# Antibody substitutions against the Vibrio chaperone YscW

The target is YscW, a type III secretion system chaperone from Vibrio.

Target sequence: MKKPLWSGLIFLVALSGCSQSISNSDFSKKSQAQVYGWISIDDYFSPVATRVEVDMCQVINNQCLTSAAQEYKGIQLPIQYSFLISPLQAGDGSMKIRARLLDKGNVVAQSLVEYHFEPGEMRVDIVLSSVKN

Starting antibody Fv (heavy chain H: and light chain L:, each numbered sequentially; target residues carry no prefix): VH: EVQLQQSGAELVKPGASVKISCKASGYTFTTYHMNWVKQSRGKSLEWIGYIKPRDDSTNYNQRFKGKATLTVDKSSSTAYIQLNSLTSEDSAVYYCARLLIPGGIGLDYWGQGTSVTVSS VL: DIVMTQTTSSLSASLGDRVTISCRASQDINNRLNWYQQKPDGTVKLLLYYANNLQSGVPSRFSGSGSGTDYSLTISNLEPEDIATYYCQQYGNPPVTFGGGTKLEIK

Backbone model:
């Protein structure tokens, strides 16, 4: 897949013609990304856990700075998740999705998935791996 | 096109064993769990268990431990179920079915079924 | 084991009808429920997963609803190819179990 272009979004609005009626909310919707999918364990049955944490983060200096976060309580995998991400939340577009399954405050499974910002909908399914033997 | 092709019908005597094959095509065999499901006449579907082709690990319904043994041959993309010490209660149609895990969990493709008849 | 009960074992309906098939779990399965269609020739097909998600290639006249212990499959505008037996299946608690099935026939 071709790498998304950085500020092409603003350039694309200009290239979409002389439309003078594009509102800020219409532009914001067209420039946003919806990232959605499933979070699962590699089995029918997951351990009972207290919550799942899902973070979208910008990668800056090899560090994950959270731009958006969601939490799902009383959890048995699989579950569905969804984020709506603006260009500002994406930084240069290099992002990661971090998903963690917690039992009583302890991370028991997790995954870190690469995501590059691209306006529109993108399905990203995440399969968690256990953090200990 | 995902396809699961099962071996033909079996007529066997009580006490014998039978081995049913399920040849997979149209997908990467090692990325999906292969399930087996029993359907007796006049009864519902019963989940037997699954095998993970990647590492041969299995998860059995407790009712079928000792009755059924699940194996795979990765080189031929074929899953097997062996049924031991057959009785008339083992007469059924046996299905293989692929488990889709990325995403919602479900048996998204099924074989055509293999009829096993134990003559008693 | 979680017992899955489909109270109606056989159901007759006319073409074009709206049909609802019920499934009850013996304990809360938190939407870990799938629906399968078995044609008279034995062919089995996944219709819905996670209670109400339509599997790819399944007509939109099929829909699912429910939560907790009570779930339903609805077929709107019944067509001849919908003659089949319908099974619910839970994966909320081991082992995986199926309902007894509901056979759908055309009047």
């Amino acid at each position: 897949m071709k790498k998304p272009l950085w500020s092409g979004l603003i350039f694309l609005v200009a290239l979409s013609g002389c439309s003078q009626s594009i509102s800020n909310s219409d532009f914001s919707k067209k420039s946003q990304a919806q990232v959605y999918g499933w979070i699962s364990i590699d089995d029918y049955f997951s351990p009972v856990a207290t919550r799942v944490e899902v973070d979208m983060c910008q990668v800056i200096n090899n560090q994950c700075l959270t731009s958006a976060a969601q939490e799902y309580k009383g959890i048995q995998l699989p579950i569905q998740y969804s984020f709506l991400i603006s260009p500002l939340q994406a930084g240069d577009g290099s992002m990661k999705i971090r998903a963690r399954l917690l039992d009583k405050g302890n991370v028991v499974a997790q995954s870190l998935v690469e995501y590059h910002f691209e306006p529109g909908e993108m399905r990203v399914d995440i399969v968690l791996s256990s953090v200990k033997n | 096109e995902v396809q699961l092709q099962q071996s033909g019908a079996e007529l066997v005597k009580p006490g014998a064993s039978v081995k049913i094959s399920c040849k997979a095509s149209g997908y990467t065999f090692t990325t999906y769990h292969m399930n087996w499901v029993k359907q007796s006449r006049g009864k519902s579907l019963e989940w037997i268990g699954y095998i993970k082709p990647r590492d041969d690990s299995t998860n059995y319904n407790q009712r079928f431990k000792g009755k059924a043994t699940l194996t795979v041959d990765k080189s031929s993309s074929t899953a097997y179920i062996q049924l031991n010490s057959l009785t008339s209660e083992d007469s059924a149609v046996y299905y293989c079915a692929r488990l889709l895990i990325p995403g919602g969990i479900g048996l998204d493709y099924w074989g055509q079924g293999t009829s096993v008849t134990v003559s008693s | 084991d979680i017992v899955m009960t489909q109270t109606t074992s056989s159901l007759s309906a006319s073409l074009g009808d709206r049909v609802t098939i019920s499934c009850r779990a013996s304990q809360d399965i938190n939407n870990r429920l799938n629906w399968y269609q078995q044609k008279p020739d034995g062919t089995v097909k996944l219709l819905l997963y996670y209670a109400n998600n339509l599997q790819s290639g399944v007509p939109s006249r099929f829909s699912g609803s429910g939560s907790g212990t009570d779930y339903s499959l609805t077929i709107s505008n019944l067509e001849p190819e919908d003659i089949a037996t319908y099974y619910c299946q839970q994966y909320g608690n081991p082992p995986v179990t199926f309902g007894g099935g509901t056979k759908l026939e055309i009047k």

Every structure and binding effect described here is predicted by computation, not measured.

## Design 1: Y to W at position H:50, I to V at H:101

H:Y50, in CDR-H2, hydrogen-bonds to D43 and packs against D43 and Y44. H:I101, in CDR-H3, rests on D42 and D43 while its backbone bonds to S40.

The pair is predicted to be strongly deleterious, and no reliable binding pose emerges. Tryptophan is bulkier and lacks the tyrosine hydroxyl, so it may fit poorly beside D43.

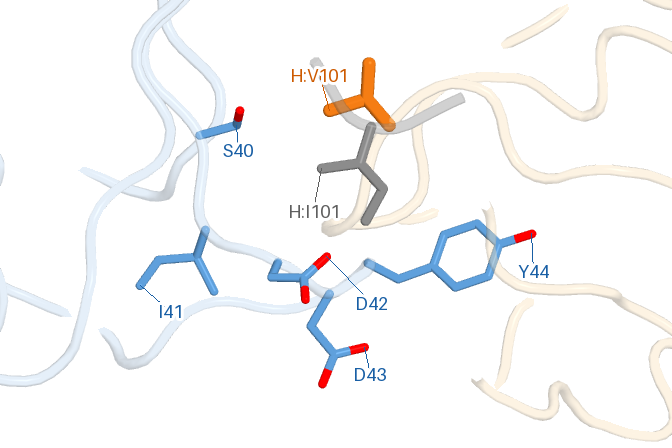
I to V at H:101 near S40 and D42–Y44, overlaid on the baseline pose, with old side chains gray, new ones orange and target residues blue. The close-ups each come from a single predicted structure, whose polar contacts are dashed; a bond that most other predictions lack is treated as absent in the text.

## Design 2: L to M at position H:99, I to K at H:101, Q to V at L:89

H:L99 in CDR-H3 packs against Y44, which L:Q89 in CDR-L3 only grazes. H:I101 lies over D42 and D43.

This design comes out far behind in the prediction, without a dependable pose. Lysine might seem suited to the aspartates, but two flexible side chains may replace branched packing poorly.

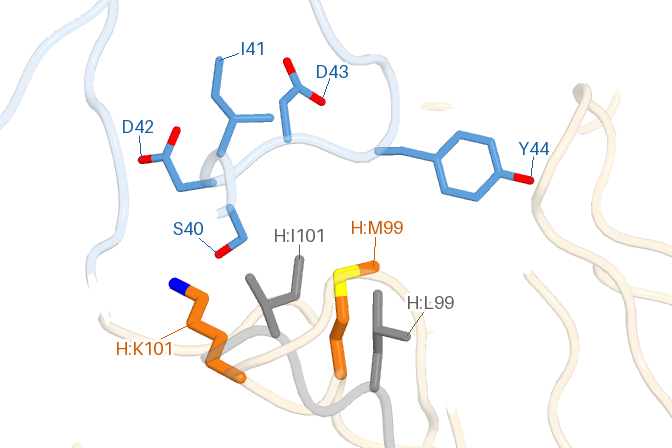
I to K at H:101 and L to M at H:99, with S40 through Y44.

## Design 3: P to L at position H:102, G to T at L:92, V to L at L:96

H:P102 in CDR-H3 meets V127. In CDR-L3, L:G92 brushes F45 and Q76, and L:V96 sits against Y44 and F45.

Predicted binding suffers badly, and the placement is uncertain. All three substitutions add bulk, so crowding is plausible.

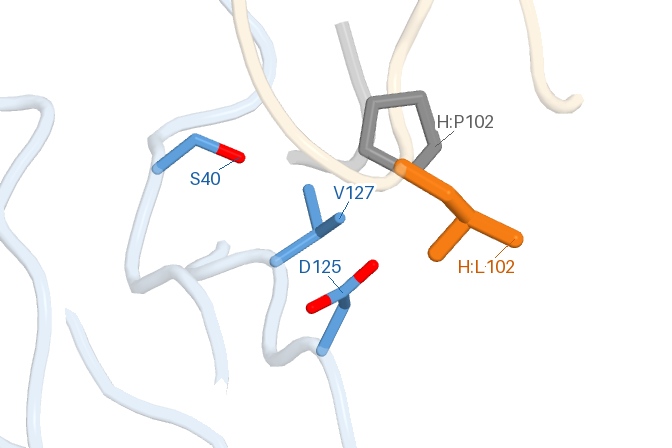
P to L at H:102, with S40, D125 and V127.

## Design 4: I to G at position H:101, I to L at H:105, P to R at L:95

In CDR-H3, H:I101 covers D42 and D43, and H:I105 contacts Y44 and P78. L:P95 in CDR-L3 skims F45.

The set is predicted to be highly deleterious and yields no trustworthy complex. Gaining a glycine and losing a proline could loosen both loops.

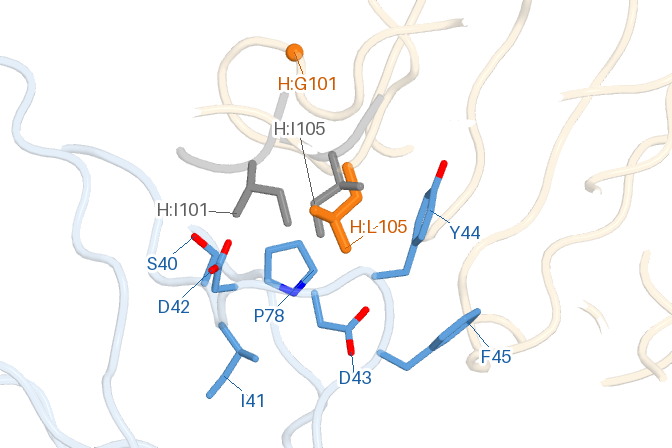
I to L at H:105 and I to G at H:101, overlaid on the baseline pose near S40–F45 and P78.

## Design 5: N to L at position H:59, G to S at H:103

H:N59 in CDR-H2 has marginal contact with D43. H:G103 in CDR-H3 lightly touches W38, S40, P78, R123 and D125.

The prediction puts this pair far behind, with its pose unresolved. The glycine's surroundings may leave no room for a side chain, and leucine offers D43 no polar partner.

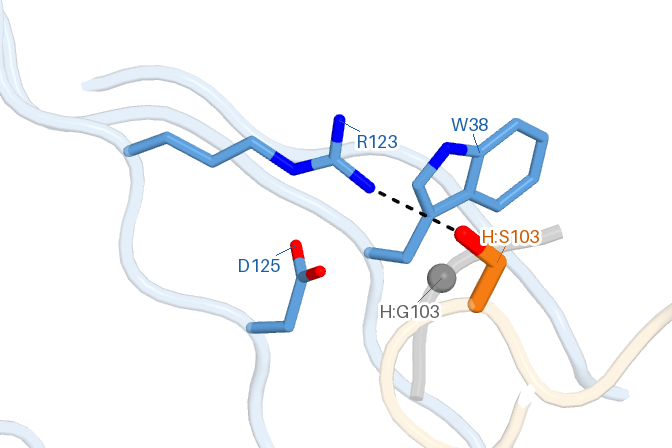
G to S at H:103, with W38, R123 and D125.

## Design 6: Y to A at position H:50, L to K at H:99, Y to R at L:91

H:Y50, H:L99 and the CDR-L3 residue L:Y91 all pack around Y44, and H:Y50 also bonds to D43.

A large loss is predicted, with no credible pose. Removing two rings and adding two charges probably dismantles the hydrophobic pocket for Y44.

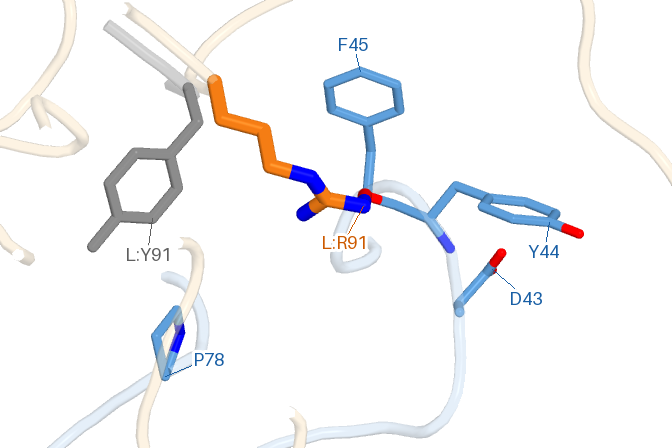
Y to R at L:91, with D43, Y44, F45 and P78.

## Design 7: N to Q at position H:35, G to N at H:103, G to E at H:104

H:N35 in CDR-H1 hydrogen-bonds to Y44. The adjacent CDR-H3 glycines both graze W38.

These substitutions are predicted to be severely deleterious, leaving the binding mode undefined. The loop may need glycine's compactness, and the longer glutamine may misplace its amide.

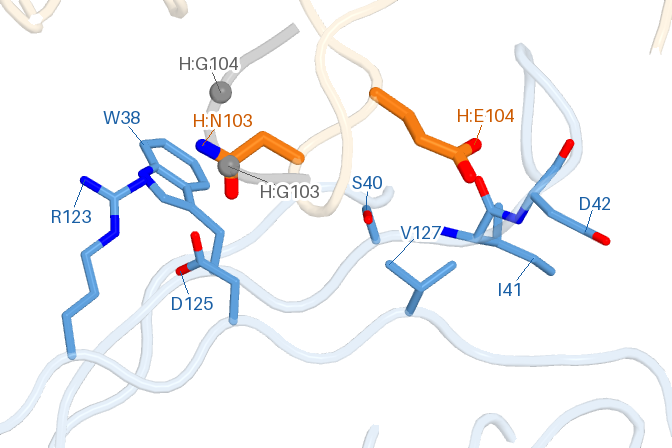
G to N at H:103 and G to E at H:104, with W38, S40–D42, R123, D125 and V127.

## Design 8: I to N at position H:101, G to N at L:92

H:I101 presses against D42 and D43, while L:G92 is just within reach of F45 and Q76.

The design falls well behind in the prediction and finds no convincing pose. H:101 may need a nonpolar side chain despite its acidic neighbours, though the substitution at L:92 could equally be responsible.

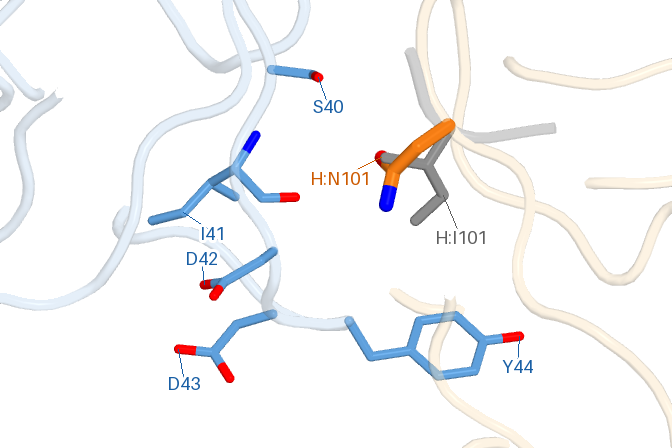
I to N at H:101, with S40 through Y44.

## Design 9: I to V at position H:101, P to V at H:102, V to A at L:96

H:I101 contacts S40, D42 and D43, H:P102 meets V127, and L:V96 lies against Y44 and F45.

The combination is predicted to be beneficial and becomes the baseline. H:V101 keeps the backbone bond to S40 and joins H:V102 against V127, while L:A96 retains both aromatic contacts. H:G103 gains a backbone bond to W38, and framework H:W47 reaches F45. H:N35 trades its bond to Y44 for packing, and H:K52 loses its salt bridge to D42.

Smaller side chains and a loop freed of proline may allow closer seating. Since H:V101 also appears in design 1, that loss more likely reflects the tryptophan.

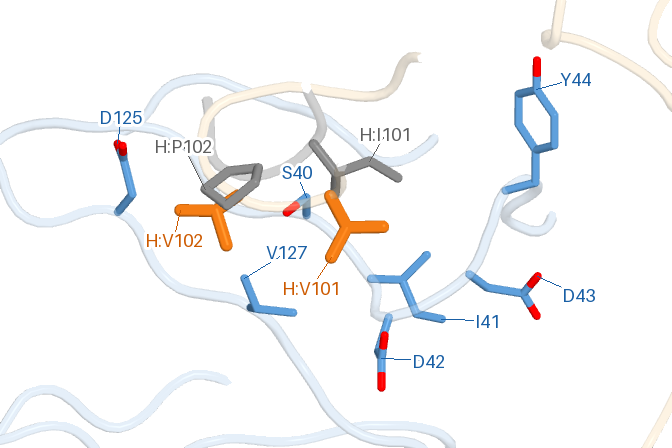
I to V at H:101 and P to V at H:102, with S40–Y44, D125 and V127.

## Design 10: Y to D at position H:50, N to S at L:53, G to K at L:92

In the new baseline, H:Y50 bonds to D43 and packs against Y44 and F45. L:N53 in CDR-L2 leans on W38, and the L:G92 backbone bonds to Q76.

This design comes out far behind in the prediction. H:D50 hardly reaches Y44, L:S53 has no stable contact, and L:K92 packs against Q76 without the bond. Aspartate probably suits H:50 poorly, removing a ring and placing negative charge near D43.

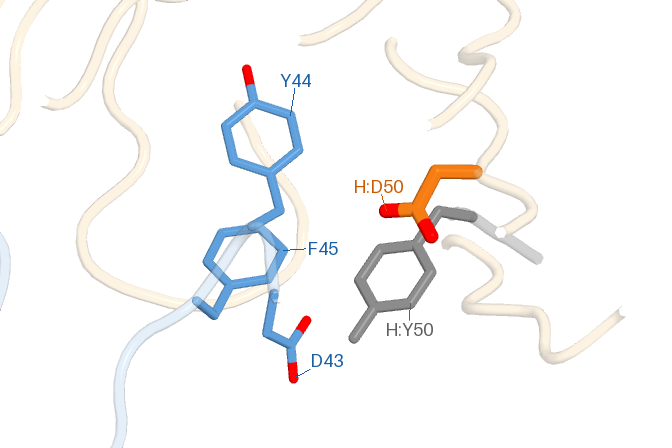
Y to D at H:50, with D43, Y44 and F45.

## Design 11: P to T at position H:53, N to D at L:31, P to K at L:94

Neither H:P53 in CDR-H2 nor L:N31 in CDR-L1 consistently touches the target. L:P94 in CDR-L3 rests on F45.

The design comes out ahead in the prediction, and all three substitutions are carried forward. L:K94 still packs against F45, presumably through its aliphatic stem, and the other two remain out of contact. H:K52 and L:Y50 gain bonds to the backbones of D42 and P78, respectively, while H:G103 and L:N53 lose their hold on W38. The substituted residues' own contacts do not explain the gain.

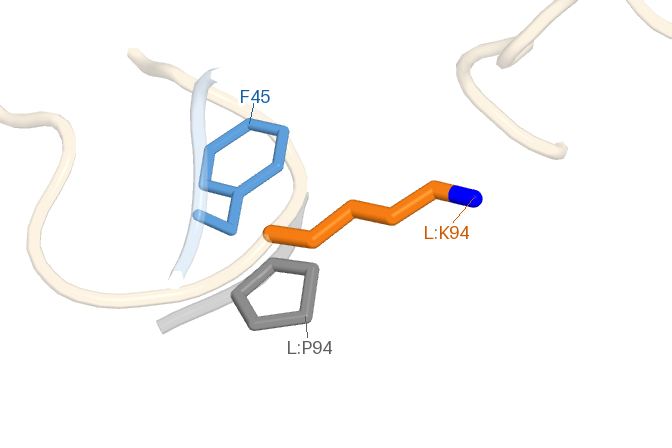
P to K at L:94, with F45.

## Design 12: G to I at position H:103, G to V at H:106, K to W at L:94

In CDR-H3, the H:G103 backbone bonds to S40 and H:G106 brushes Y44. L:K94 lies along F45.

The predicted effect is strongly deleterious, with no reliable pose. Branched side chains may distort the glycine-rich loop, and tryptophan may crowd F45.

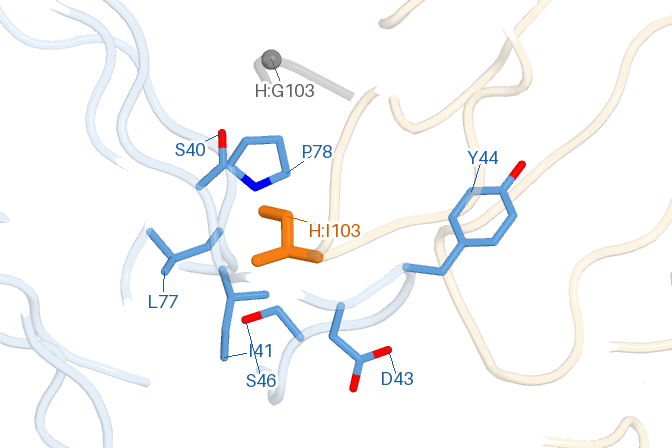
G to I at H:103, overlaid on the baseline pose near S40, I41, D43, Y44, S46, L77 and P78.

## Design 13: N to Q at position H:59, R to P at L:32, Y to F at L:50

H:N59 skims D43 and F45. L:R32 in CDR-L1 packs against Q76 and bonds to the Q76 and P78 backbones. L:Y50 in CDR-L2 contacts W38 and P78, also bonding to the P78 backbone.

The prediction places this design far behind. L:P32 loses steady contact, L:F50 keeps only its packing on P78, and H:Q59 grazes D43, while L:N30 newly touches K2. Losing the guanidinium and hydroxyl donors likely releases the target's Q76–P78 loop.

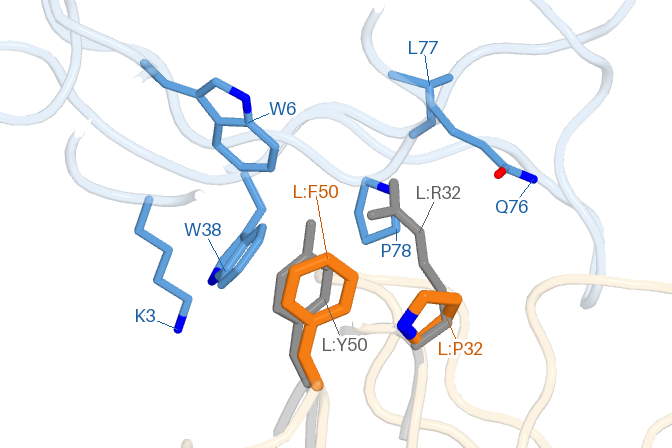
Y to F at L:50 and R to P at L:32, with K3, W6, W38 and Q76–P78.

## Design 14: N to L at position H:59, L to D at H:107, N to D at L:93

H:L107 in CDR-H3 packs against Y44. H:N59 lightly touches D43 and F45, and L:N93 in CDR-L3 grazes F45.

Together these are predicted to be very deleterious, and the pose is uncertain. Burying aspartate beside Y44 is probably costly, although H:L59, shared with design 5, is also suspect.

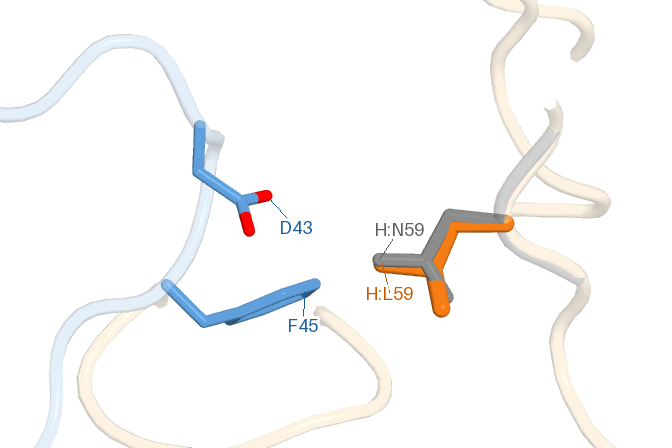
N to L at H:59, overlaid on the baseline pose near D43 and F45.

## Design 15: Q to V at position L:89, G to S at L:92

In the current baseline, L:Q89 hydrogen-bonds to Y44, and the L:G92 backbone bonds to Q76.

The pair is predicted to be beneficial and is kept. L:V89 gives up steady contact, while L:S92 preserves the backbone bond and adds a side-chain bond to Q76. Serine may be small enough to fit where threonine, asparagine and lysine are not, though none is tested alone. L:V89 is tolerated here, so it is unlikely to explain design 2 by itself.

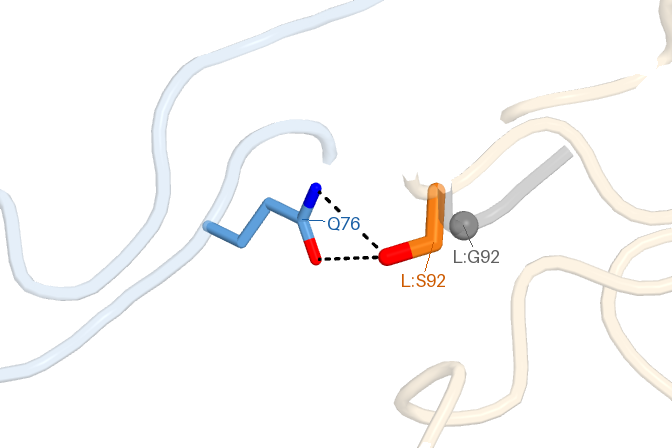
G to S at L:92, with Q76.

## The resulting antibody

The best design combines the substitutions of designs 9, 11 and 15. It comes out far ahead of the starting antibody in the prediction, with a confidently modelled interface.

Final sequence: VH: EVQLQQSGAELVKPGASVKISCKASGYTFTTYHMNWVKQSRGKSLEWIGYIKTRDDSTNYNQRFKGKATLTVDKSSSTAYIQLNSLTSEDSAVYYCARLLVVGGIGLDYWGQGTSVTVSS VL: DIVMTQTTSSLSASLGDRVTISCRASQDINDRLNWYQQKPDGTVKLLLYYANNLQSGVPSRFSGSGSGTDYSLTISNLEPEDIATYYCVQYSNKPATFGGGTKLEIK

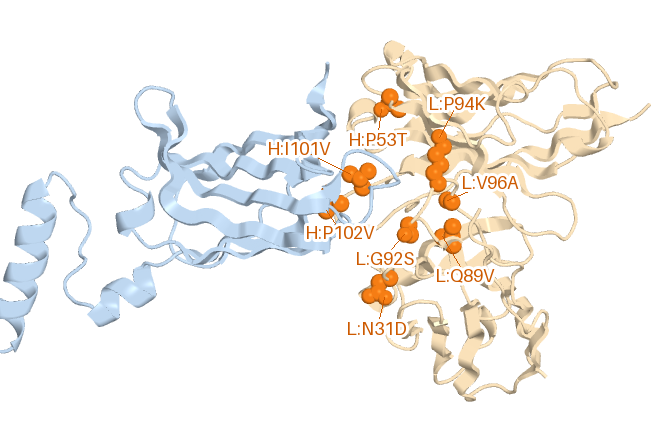
The final complex, with the target pale blue, the antibody pale orange and the substituted side chains as orange spheres.

## What the target wants from a binder

The predictions favor a hydrophobic pocket for Y44 and F45, built from H:W47, H:Y50, H:L99, H:L107, L:Y91, the stem of L:K94 and a small L:A96. At its rim, H:H33 and H:K52 bond to D42, with the lysine's salt bridge present again in the final model, and H:Y50 bonds to D43.

Against the target's strands, they favor compact valines at H:101 and H:102, covering W38, D125 and V127, with the H:V101 and H:G103 backbones bonding to S40. The Q76–P78 loop calls for hydrogen-bonding partners: L:N30, L:R32, L:Y50 and L:S92.

The predictions argue against burying charge around Y44, replacing H:Y50, enlarging the CDR-H3 glycines or stripping donors from the Q76–P78 loop. Because every design changes several residues, these preferences remain inferences from combinations.